Designing a nanobody against a GIY-YIG domain protein

How does a nanobody grip a surface where greasy side chains lie among charged ones, and where polar groups must be repaid for any water they give up? That is the problem posed by a patch of strands and helices on our target, a GIY-YIG domain-containing protein from Gammaproteobacteria. Every complex here is a computed model, and every binding outcome a prediction rather than a measurement.

Target: MSGWFVYLIRTNRDTLYTGVTRDVERRFEEHSSGGPKAAKALRGRGPLSLEFQCAMRSKSDALKLEVEIKRWPKSRKEQLIRRGPPFLAEYLGKDYQGVAQVD

Starting nanobody: QLQLVESGGGLVQPGGSLRLSCAASGFTFYGYYMAWVRQPHGKGLEYIAQINGNGGDTYYSDSVKGRFTISRDNAKNTLYLQMNSLKPEDTAMYYCAKSVAGFPGSIQYKGQGTQVTVSS

This is the structural model for those sequences.
Amino acid sequence: MSGWFVYLIRTNRDTLYTGVTRDVERRFEEHSSGGPKAAKALRGRGPLSLEFQCAMRSKSDALKLEVEIKRWPKSRKEQLIRRGPPFLAEYLGKDYQGVAQVD
Amino acid sequence: QLQLVESGGGLVQPGGSLRLSCAASGFTFYGYYMAWVRQPHGKGLEYIAQINGNGGDTYYSDSVKGRFTISRDNAKNTLYLQMNSLKPEDTAMYYCAKSVAGFPGSIQYKGQGTQVTVSS
């Protein structure tokens, strides 16, 4: 397990922020604090909500997925949140293997 | 130090109502999806209801839709399940759960549970 995750955060303005980290809870707490470790796009946008997280096979796969999701319209991000990781096959190919194997 | 403590279970007649509560601590409660899951004796877990951090989006399984209502009070760090029109098949241990993702079936932690028994 690589220990890399892609995650989505919802702001108080109902926008969705995409990020990558090794520790989703720690990173979410950093963003929520509003301090110097918080992403500039999230400062002043609390309360924040963690809407999605997904373990990735590698750092490279996490970064690629982050770039891909950032290009998506909000409605597609909402579909990912609602449908979970299986939704990724629709836009990245049905043989997409960037998500970490789960027992 | 994460804790989820359920309460409000008990014995109730068919057609009755109960309200379950879950006191949460040790994490930023308002930021996470929360869920109720249940386990009938000798059976697997059933994911029955889910609510996002701000309370604006909910999910219910078909088995409880229309009868149960999930809600949260972020100022009190408390999750609720209002259960109406209870049936014997609702008899189970009910668990409060912190979800890992926004889709149904994702569970990171669950509490110790509270027993609900629906019996005439």
């Amino acid at each position: 397990m690589s220990g890399w995750f892609v995650y989505l955060i919802r702001t108080n303005r109902d926008t969705l922020y995409t990020g990558v980290t090794r520790d989703v809870e720690r990173r979410f707490e950093e963003h929520s604090s509003g301090g110097p470790k918080a992403a500039k796009a999230l400062r002043g946008r609390g309360p924040l909500s963690l809407e999605f997280q997904c373990a990735m096979r590698s750092k490279s796969d996490a970064l690629k997925l982050e770039v891909e999701i950032k290009r998506w319209p909000k409605s597609r991000k909402e579909q990912l949140i609602r449908r979970g990781p299986p939704f990724l096959a629709e836009y990245l190919g049905k043989d997409y293997q960037g998500v970490a194997q789960v027992d | 130090q994460l804790q989820l403590v359920e309460s409000g279970g008990g014995l109730v007649q068919p057609g009755g109502s109960l309200r379950l509560s879950c006191a949460a601590s040790g994490f930023t409660f308002y930021g996470y999806y929360m869920a109720w899951v249940r386990q009938p004796h000798g059976k697997g877990l059933e994911y029955i209801a889910q609510i996002n951090g701000n309370g604006g989006d909910t999910y219910y399984s078909d088995s409880v839709k229309g009868r149960f209502t999930i809600s949260r009070d972020n100022a009190k760090n408390t999750l609720y399940l209002q259960m109406n029109s209870l049936k014997p098949e609702d008899t189970a241990m009910y668990y409060c759960a912190k979800s890992v993702a926004g889709f149904p079936g994702s569970i990171q932690y669950k509490g110790q549970g509270t027993q609900v028994t629906v019996s005439s």

Numbering runs sequentially along each chain, not by an antibody scheme. Each step edits the parent, meaning the best design so far, and residues belong to the binder unless marked as the target's.

1. Is the Gly31Leu+Tyr32Phe variant predicted to bind less well than the parent? Result: Yes, far less well. In the parent, Gly31 hydrogen-bonds backbone to backbone with target Leu50, while Tyr32 rests against target Glu25, Phe28 and Leu50. The variant cannot be placed reliably, and we cannot tell which edit is responsible.

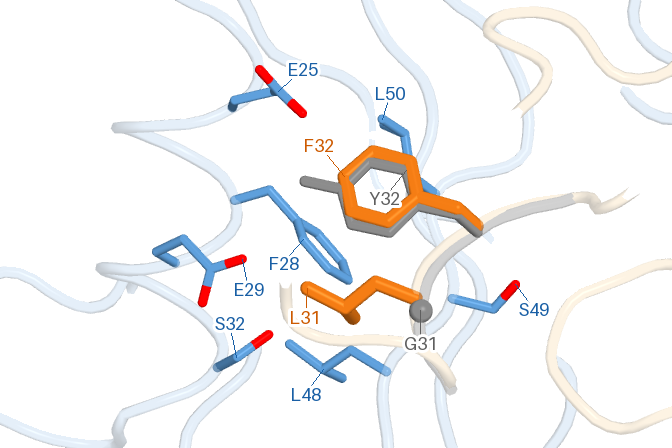
Gly31Leu+Tyr32Phe laid onto the parent's pose near target Glu25, Phe28 and Leu50, with old side chains gray, new ones orange and target residues blue. The close-ups each come from a single predicted structure, whose polar contacts are dashed; the text follows the consensus of the predictions, so the two can differ.

2. Is the Gly56Arg+Ala101Pro variant worse at binding than the parent in the model? Result: No, it is predicted to be far better, and becomes the parent. Where Gly56 has no lasting contact, arginine forms salt bridges with target Asp14 and Glu78, despite the like charge of target Arg10 nearby. Ala101 only grazes the target, whereas proline settles against target Leu50, Glu51 and Phe52. Tyr32 gains a hydrogen bond to target Glu29, while Val100 and Gly102 lose backbone hydrogen bonds. Either edit could be driving the gain.

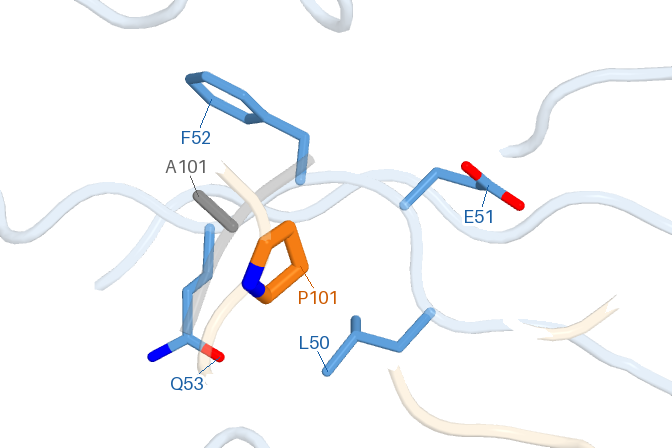
Ala101Pro beside target Leu50, Glu51, Phe52 and Gln53.

3. Is Arg56Tyr an upgrade? Result: No, a large predicted downgrade. The salt bridges to target Asp14 and Glu78 vanish, and tyrosine finds no stable partner. This acidic spot seems to call for positive charge, which a neutral ring cannot supply.

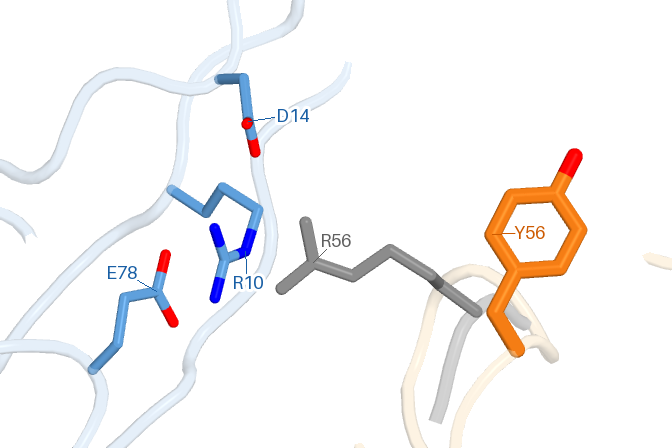
Arg56Tyr with target Arg10, Asp14 and Glu78.

4. Does the Tyr33Leu variant retain less predicted affinity than the parent? Result: Yes, much less. Tyr33 both lies against target Glu51 and hydrogen-bonds to it. Leucine keeps no firm contact, probably because it is shorter and has no hydroxyl to offer.

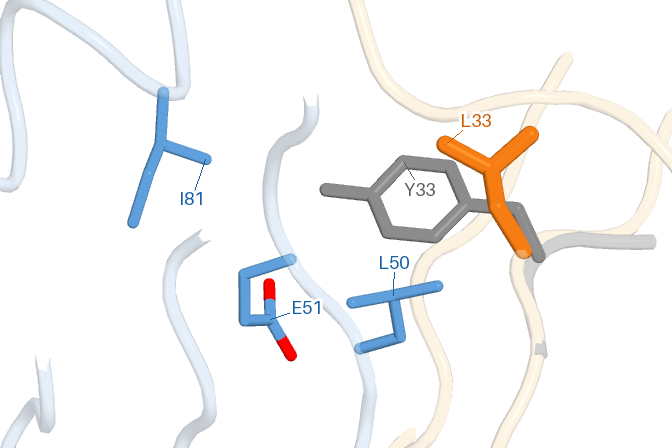
Tyr33Leu near target Leu50, Glu51 and Ile81.

5. Suppose we drop Gly31Val+Asn52Lys from the panel. Would we miss a better predicted binder? Result: No, computed binding declines sharply. The parent bonds Gly31 to the backbone of target Leu50 and Asn52 to target Glu51, but the variant has no dependable pose. Branched valine may crowd the backbone pairing, though lysine could also be at fault.

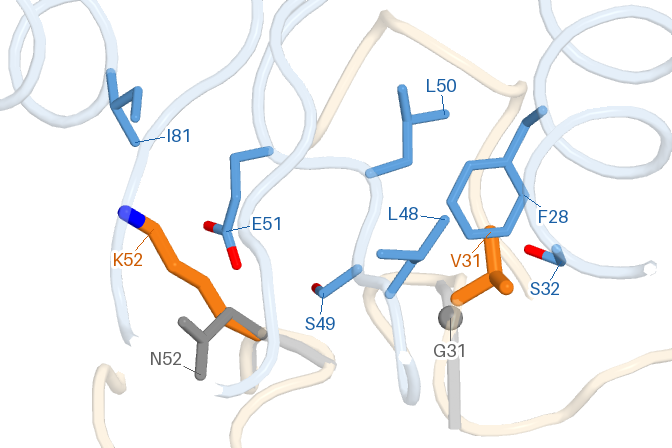
Gly31Val+Asn52Lys laid onto the parent's pose near target Leu50 and Glu51.

6. How would binding shift if the binder took on Tyr32Phe? Result: It is predicted to weaken greatly. The ring still sits against target Glu25, Phe28 and Leu50, but the hydrogen bond to target Glu29 is gone. Since only a hydroxyl is removed, that bond is the likely reason.

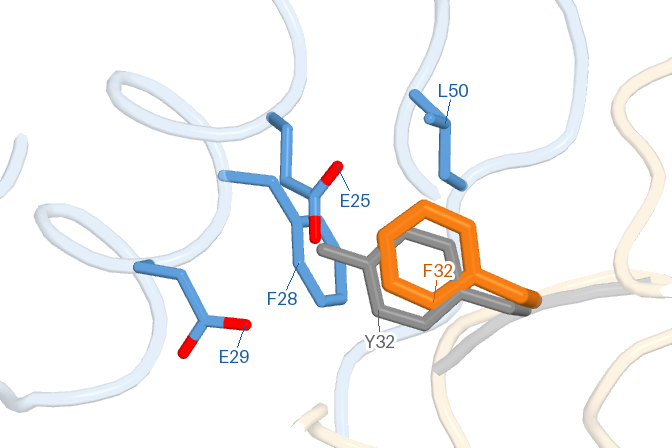
Tyr32Phe among target Glu25, Phe28, Glu29 and Leu50.

7. Is the Gly53Leu variant expected to bind less well than the parent? Result: Yes, much less well. Gly53 merely brushes target Ser49, and with leucine the model finds no convincing arrangement. So light a contact does not explain the loss; perhaps the loop needs glycine's small size or backbone freedom.

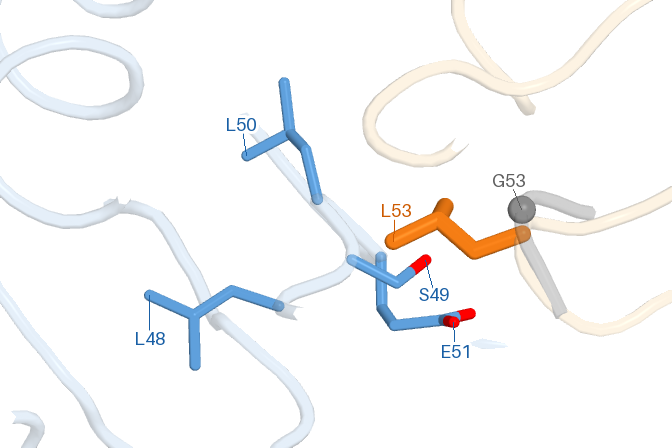
Gly53Leu laid onto the parent's pose beside target Ser49 and Leu50.

8. Is the Tyr32His+Tyr33Asp variant a worse predicted binder than the parent? Result: Yes, far worse. The parent's tyrosines supply packing and hydrogen bonds to target Glu29 and Glu51, and the variant's placement is uncertain. Aspartate might repel target Glu51, but its effect cannot be separated from histidine's.

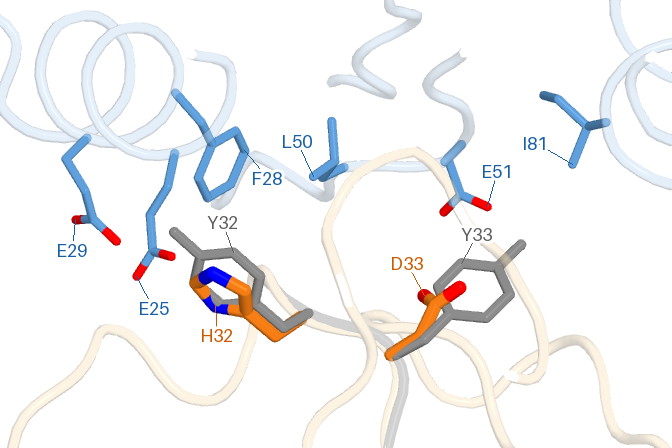
Tyr32His+Tyr33Asp laid onto the parent's pose near target Phe28, Glu29 and Glu51.

9. Is Arg56Gly+Gln108Leu an upgrade? Result: No, the model makes it a steep downgrade. Glycine gives up the salt bridges to target Asp14 and Glu78, while position 108 loses only a glancing touch on target Glu25. Given step 3, the missing arginine is the likelier cause.

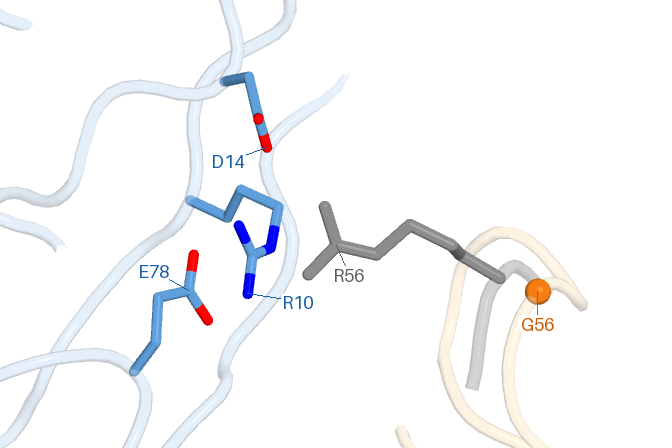
Arg56Gly with target Arg10, Asp14 and Glu78.

10. Does the Val100Thr+Gln108Leu variant retain less predicted affinity than the parent? Result: No, it holds more, and both edits carry forward. Threonine leans on target Gln53 as valine does, and leucine, like glutamine, hardly reaches target Glu25. Elsewhere, Tyr33 gains a hydrogen bond to the backbone of target Glu51, Asp57 no longer lies near that residue's like charge, and Tyr32 loses contact with target Leu50. The benefit may come from this resettling, since the edited positions' own contacts do not explain it.

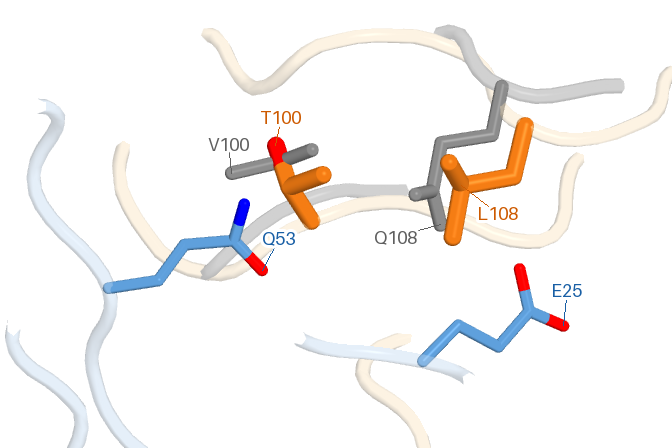
Val100Thr+Gln108Leu with target Glu25 and Gln53.

11. If we left out Tyr32Pro+Leu108Phe, would we miss a better predicted binder? Result: No, modelled binding falls steeply. In the parent, Tyr32 engages target Glu25, Phe28 and Glu29, while Leu108 only skims target Glu25. No trustworthy pose emerges for the variant. Proline lacks the aromatic ring and hydroxyl, which makes it the stronger suspect.

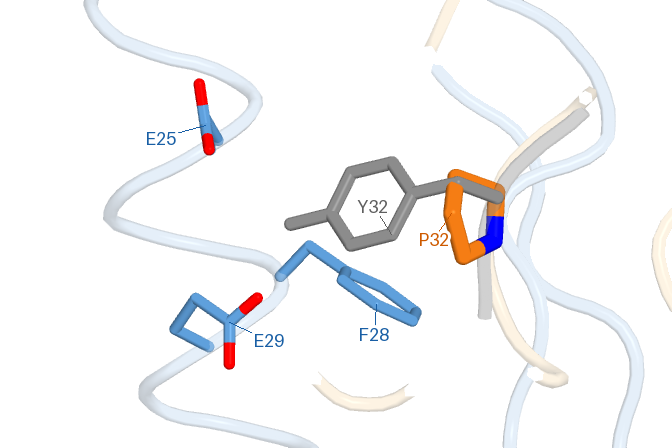
Tyr32Pro laid onto the parent's pose near target Glu25, Phe28 and Glu29.

12. How would binding shift with Gly31Arg+Asn54Leu? Result: It is expected to weaken greatly. Gly31 pairs with the backbone of target Leu50, and Asn54 just reaches target Arg10, but the variant's contacts cannot be read with confidence. As in steps 1 and 5, position 31 may lack room for a side chain, though a companion edit clouds each case.

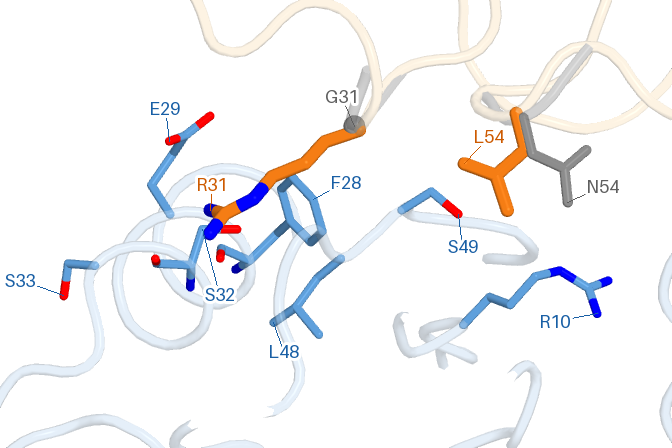
Gly31Arg+Asn54Leu laid onto the parent's pose near target Arg10, Phe28 and Ser49.

13. Is the Tyr32Phe+Thr100Ala variant predicted to bind less well than the parent? Result: Yes, by a wide margin. Phe32 keeps the ring's packing and adds target Leu50, and Thr28 now meets target Phe28. However, the hydrogen bond to target Glu29 disappears, and alanine scarcely reaches target Gln53. Step 6 suggests that losing the tyrosine hydroxyl could be enough.

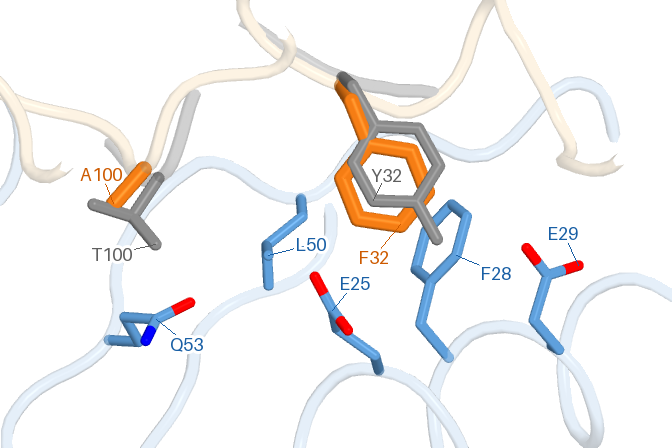
Tyr32Phe+Thr100Ala with target Phe28, Glu29, Leu50 and Gln53.

14. Is the Tyr59Phe+Pro101Asp variant worse at binding than the parent in the model? Result: Yes, it is predicted to be much worse. Tyr59 makes only faint contact with target Ile81 and Arg82, whereas Pro101 lies along target Leu50 through Gln53. The variant has no reliable placement, plausibly because aspartate replaces a snug nonpolar ring with negative charge beside target Glu51.

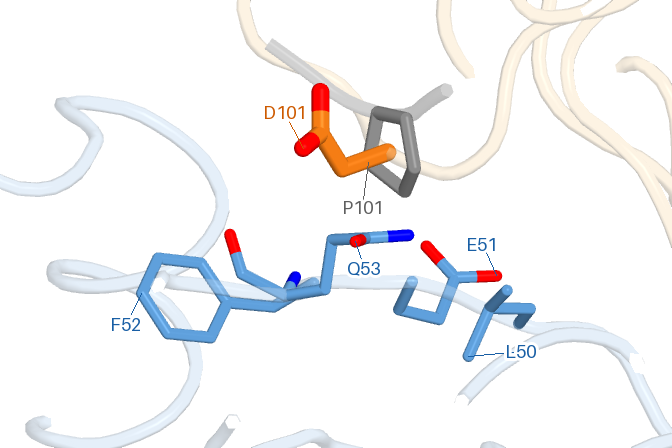
Pro101Asp beside target Leu50, Glu51, Phe52 and Gln53.

15. Is Asp57Tyr an upgrade? Result: Yes, a predicted upgrade, and the variant becomes the parent. Aspartate has no consistent partner, but tyrosine hydrogen-bonds to target Glu78 and rests on target Ile81 and Arg82. A ring tipped with a hydroxyl appears to suit this partly greasy, partly charged helix. Nearby, Arg56 pairs with target Glu78, as in step 2, and nears the like charge of target Lys74. Asn52 picks up a hydrogen bond to target Glu51 as Tyr33 loses its bond to that side chain.

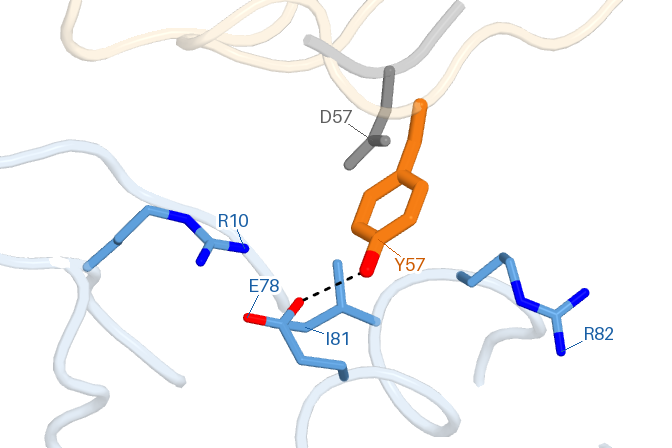
Asp57Tyr with target Glu78, Ile81 and Arg82.

16. Does the Tyr30Met+Asn52Arg variant retain less predicted affinity than the parent? Result: Yes, far less. Tyr30 covers target Pro47, Leu48 and Ser49, of which methionine keeps only the proline. Arg52 trades asparagine's hydrogen bond to target Glu51 for a salt bridge, but sits near positively charged target Arg10, and Arg56 loses its bridge to target Glu78. The new ion pair apparently fails to repay these costs, though neither edit is tested alone.

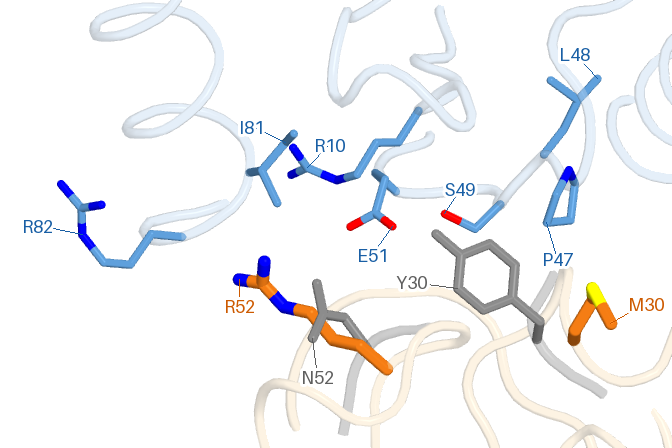
Tyr30Met+Asn52Arg with target Arg10, Pro47, Leu48, Ser49 and Glu51.

The best design overall comes from step 15. It carries Gly56Arg+Asp57Tyr+Val100Thr+Ala101Pro+Gln108Leu and is predicted, with a confidently modelled interface, to bind far better than the starting nanobody.

Final nanobody: QLQLVESGGGLVQPGGSLRLSCAASGFTFYGYYMAWVRQPHGKGLEYIAQINGNGRYTYYSDSVKGRFTISRDNAKNTLYLQMNSLKPEDTAMYYCAKSTPGFPGSILYKGQGTQVTVSS

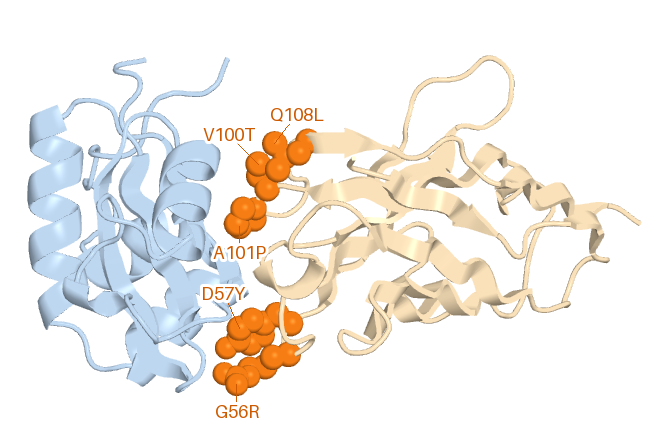
The whole final complex, with the target pale blue, the binder pale orange and side chains that differ from the start as orange spheres.

So what does this target want? Along its strands, the predictions favor a close fit: Gly31 pairing with the backbone of target Leu50, a compact proline at 101 against target Leu50 through Gln53, and glycine kept at 53. Around its glutamates they favor hydrogen-bond donors, with Tyr32 reaching target Glu29 and both Tyr33 and Asn52 holding target Glu51. They also favor positive charge at 56 for target Asp14 and Glu78, and tyrosine at 57 against the helix bearing target Ile81 and Arg82.

Single edits support the choices at 32, 33, 53, 56 and 57, while the evidence for the others, including Thr100 and Leu108, comes from paired edits. Tyr30 on the target's Pro47 loop, Tyr59 bonded to the backbone of target Ile81 and Arg82, and Lys98 paired with target Glu25 complete the modelled interface.

The predictions argue against removing the tyrosine hydroxyl at 32, the tyrosine at 33 or the charge at 56, and against bulk at 53 and probably 31. More tentatively, they discourage acidic side chains facing target Glu51 and long cationic ones at 52, where target Arg10 lies close by.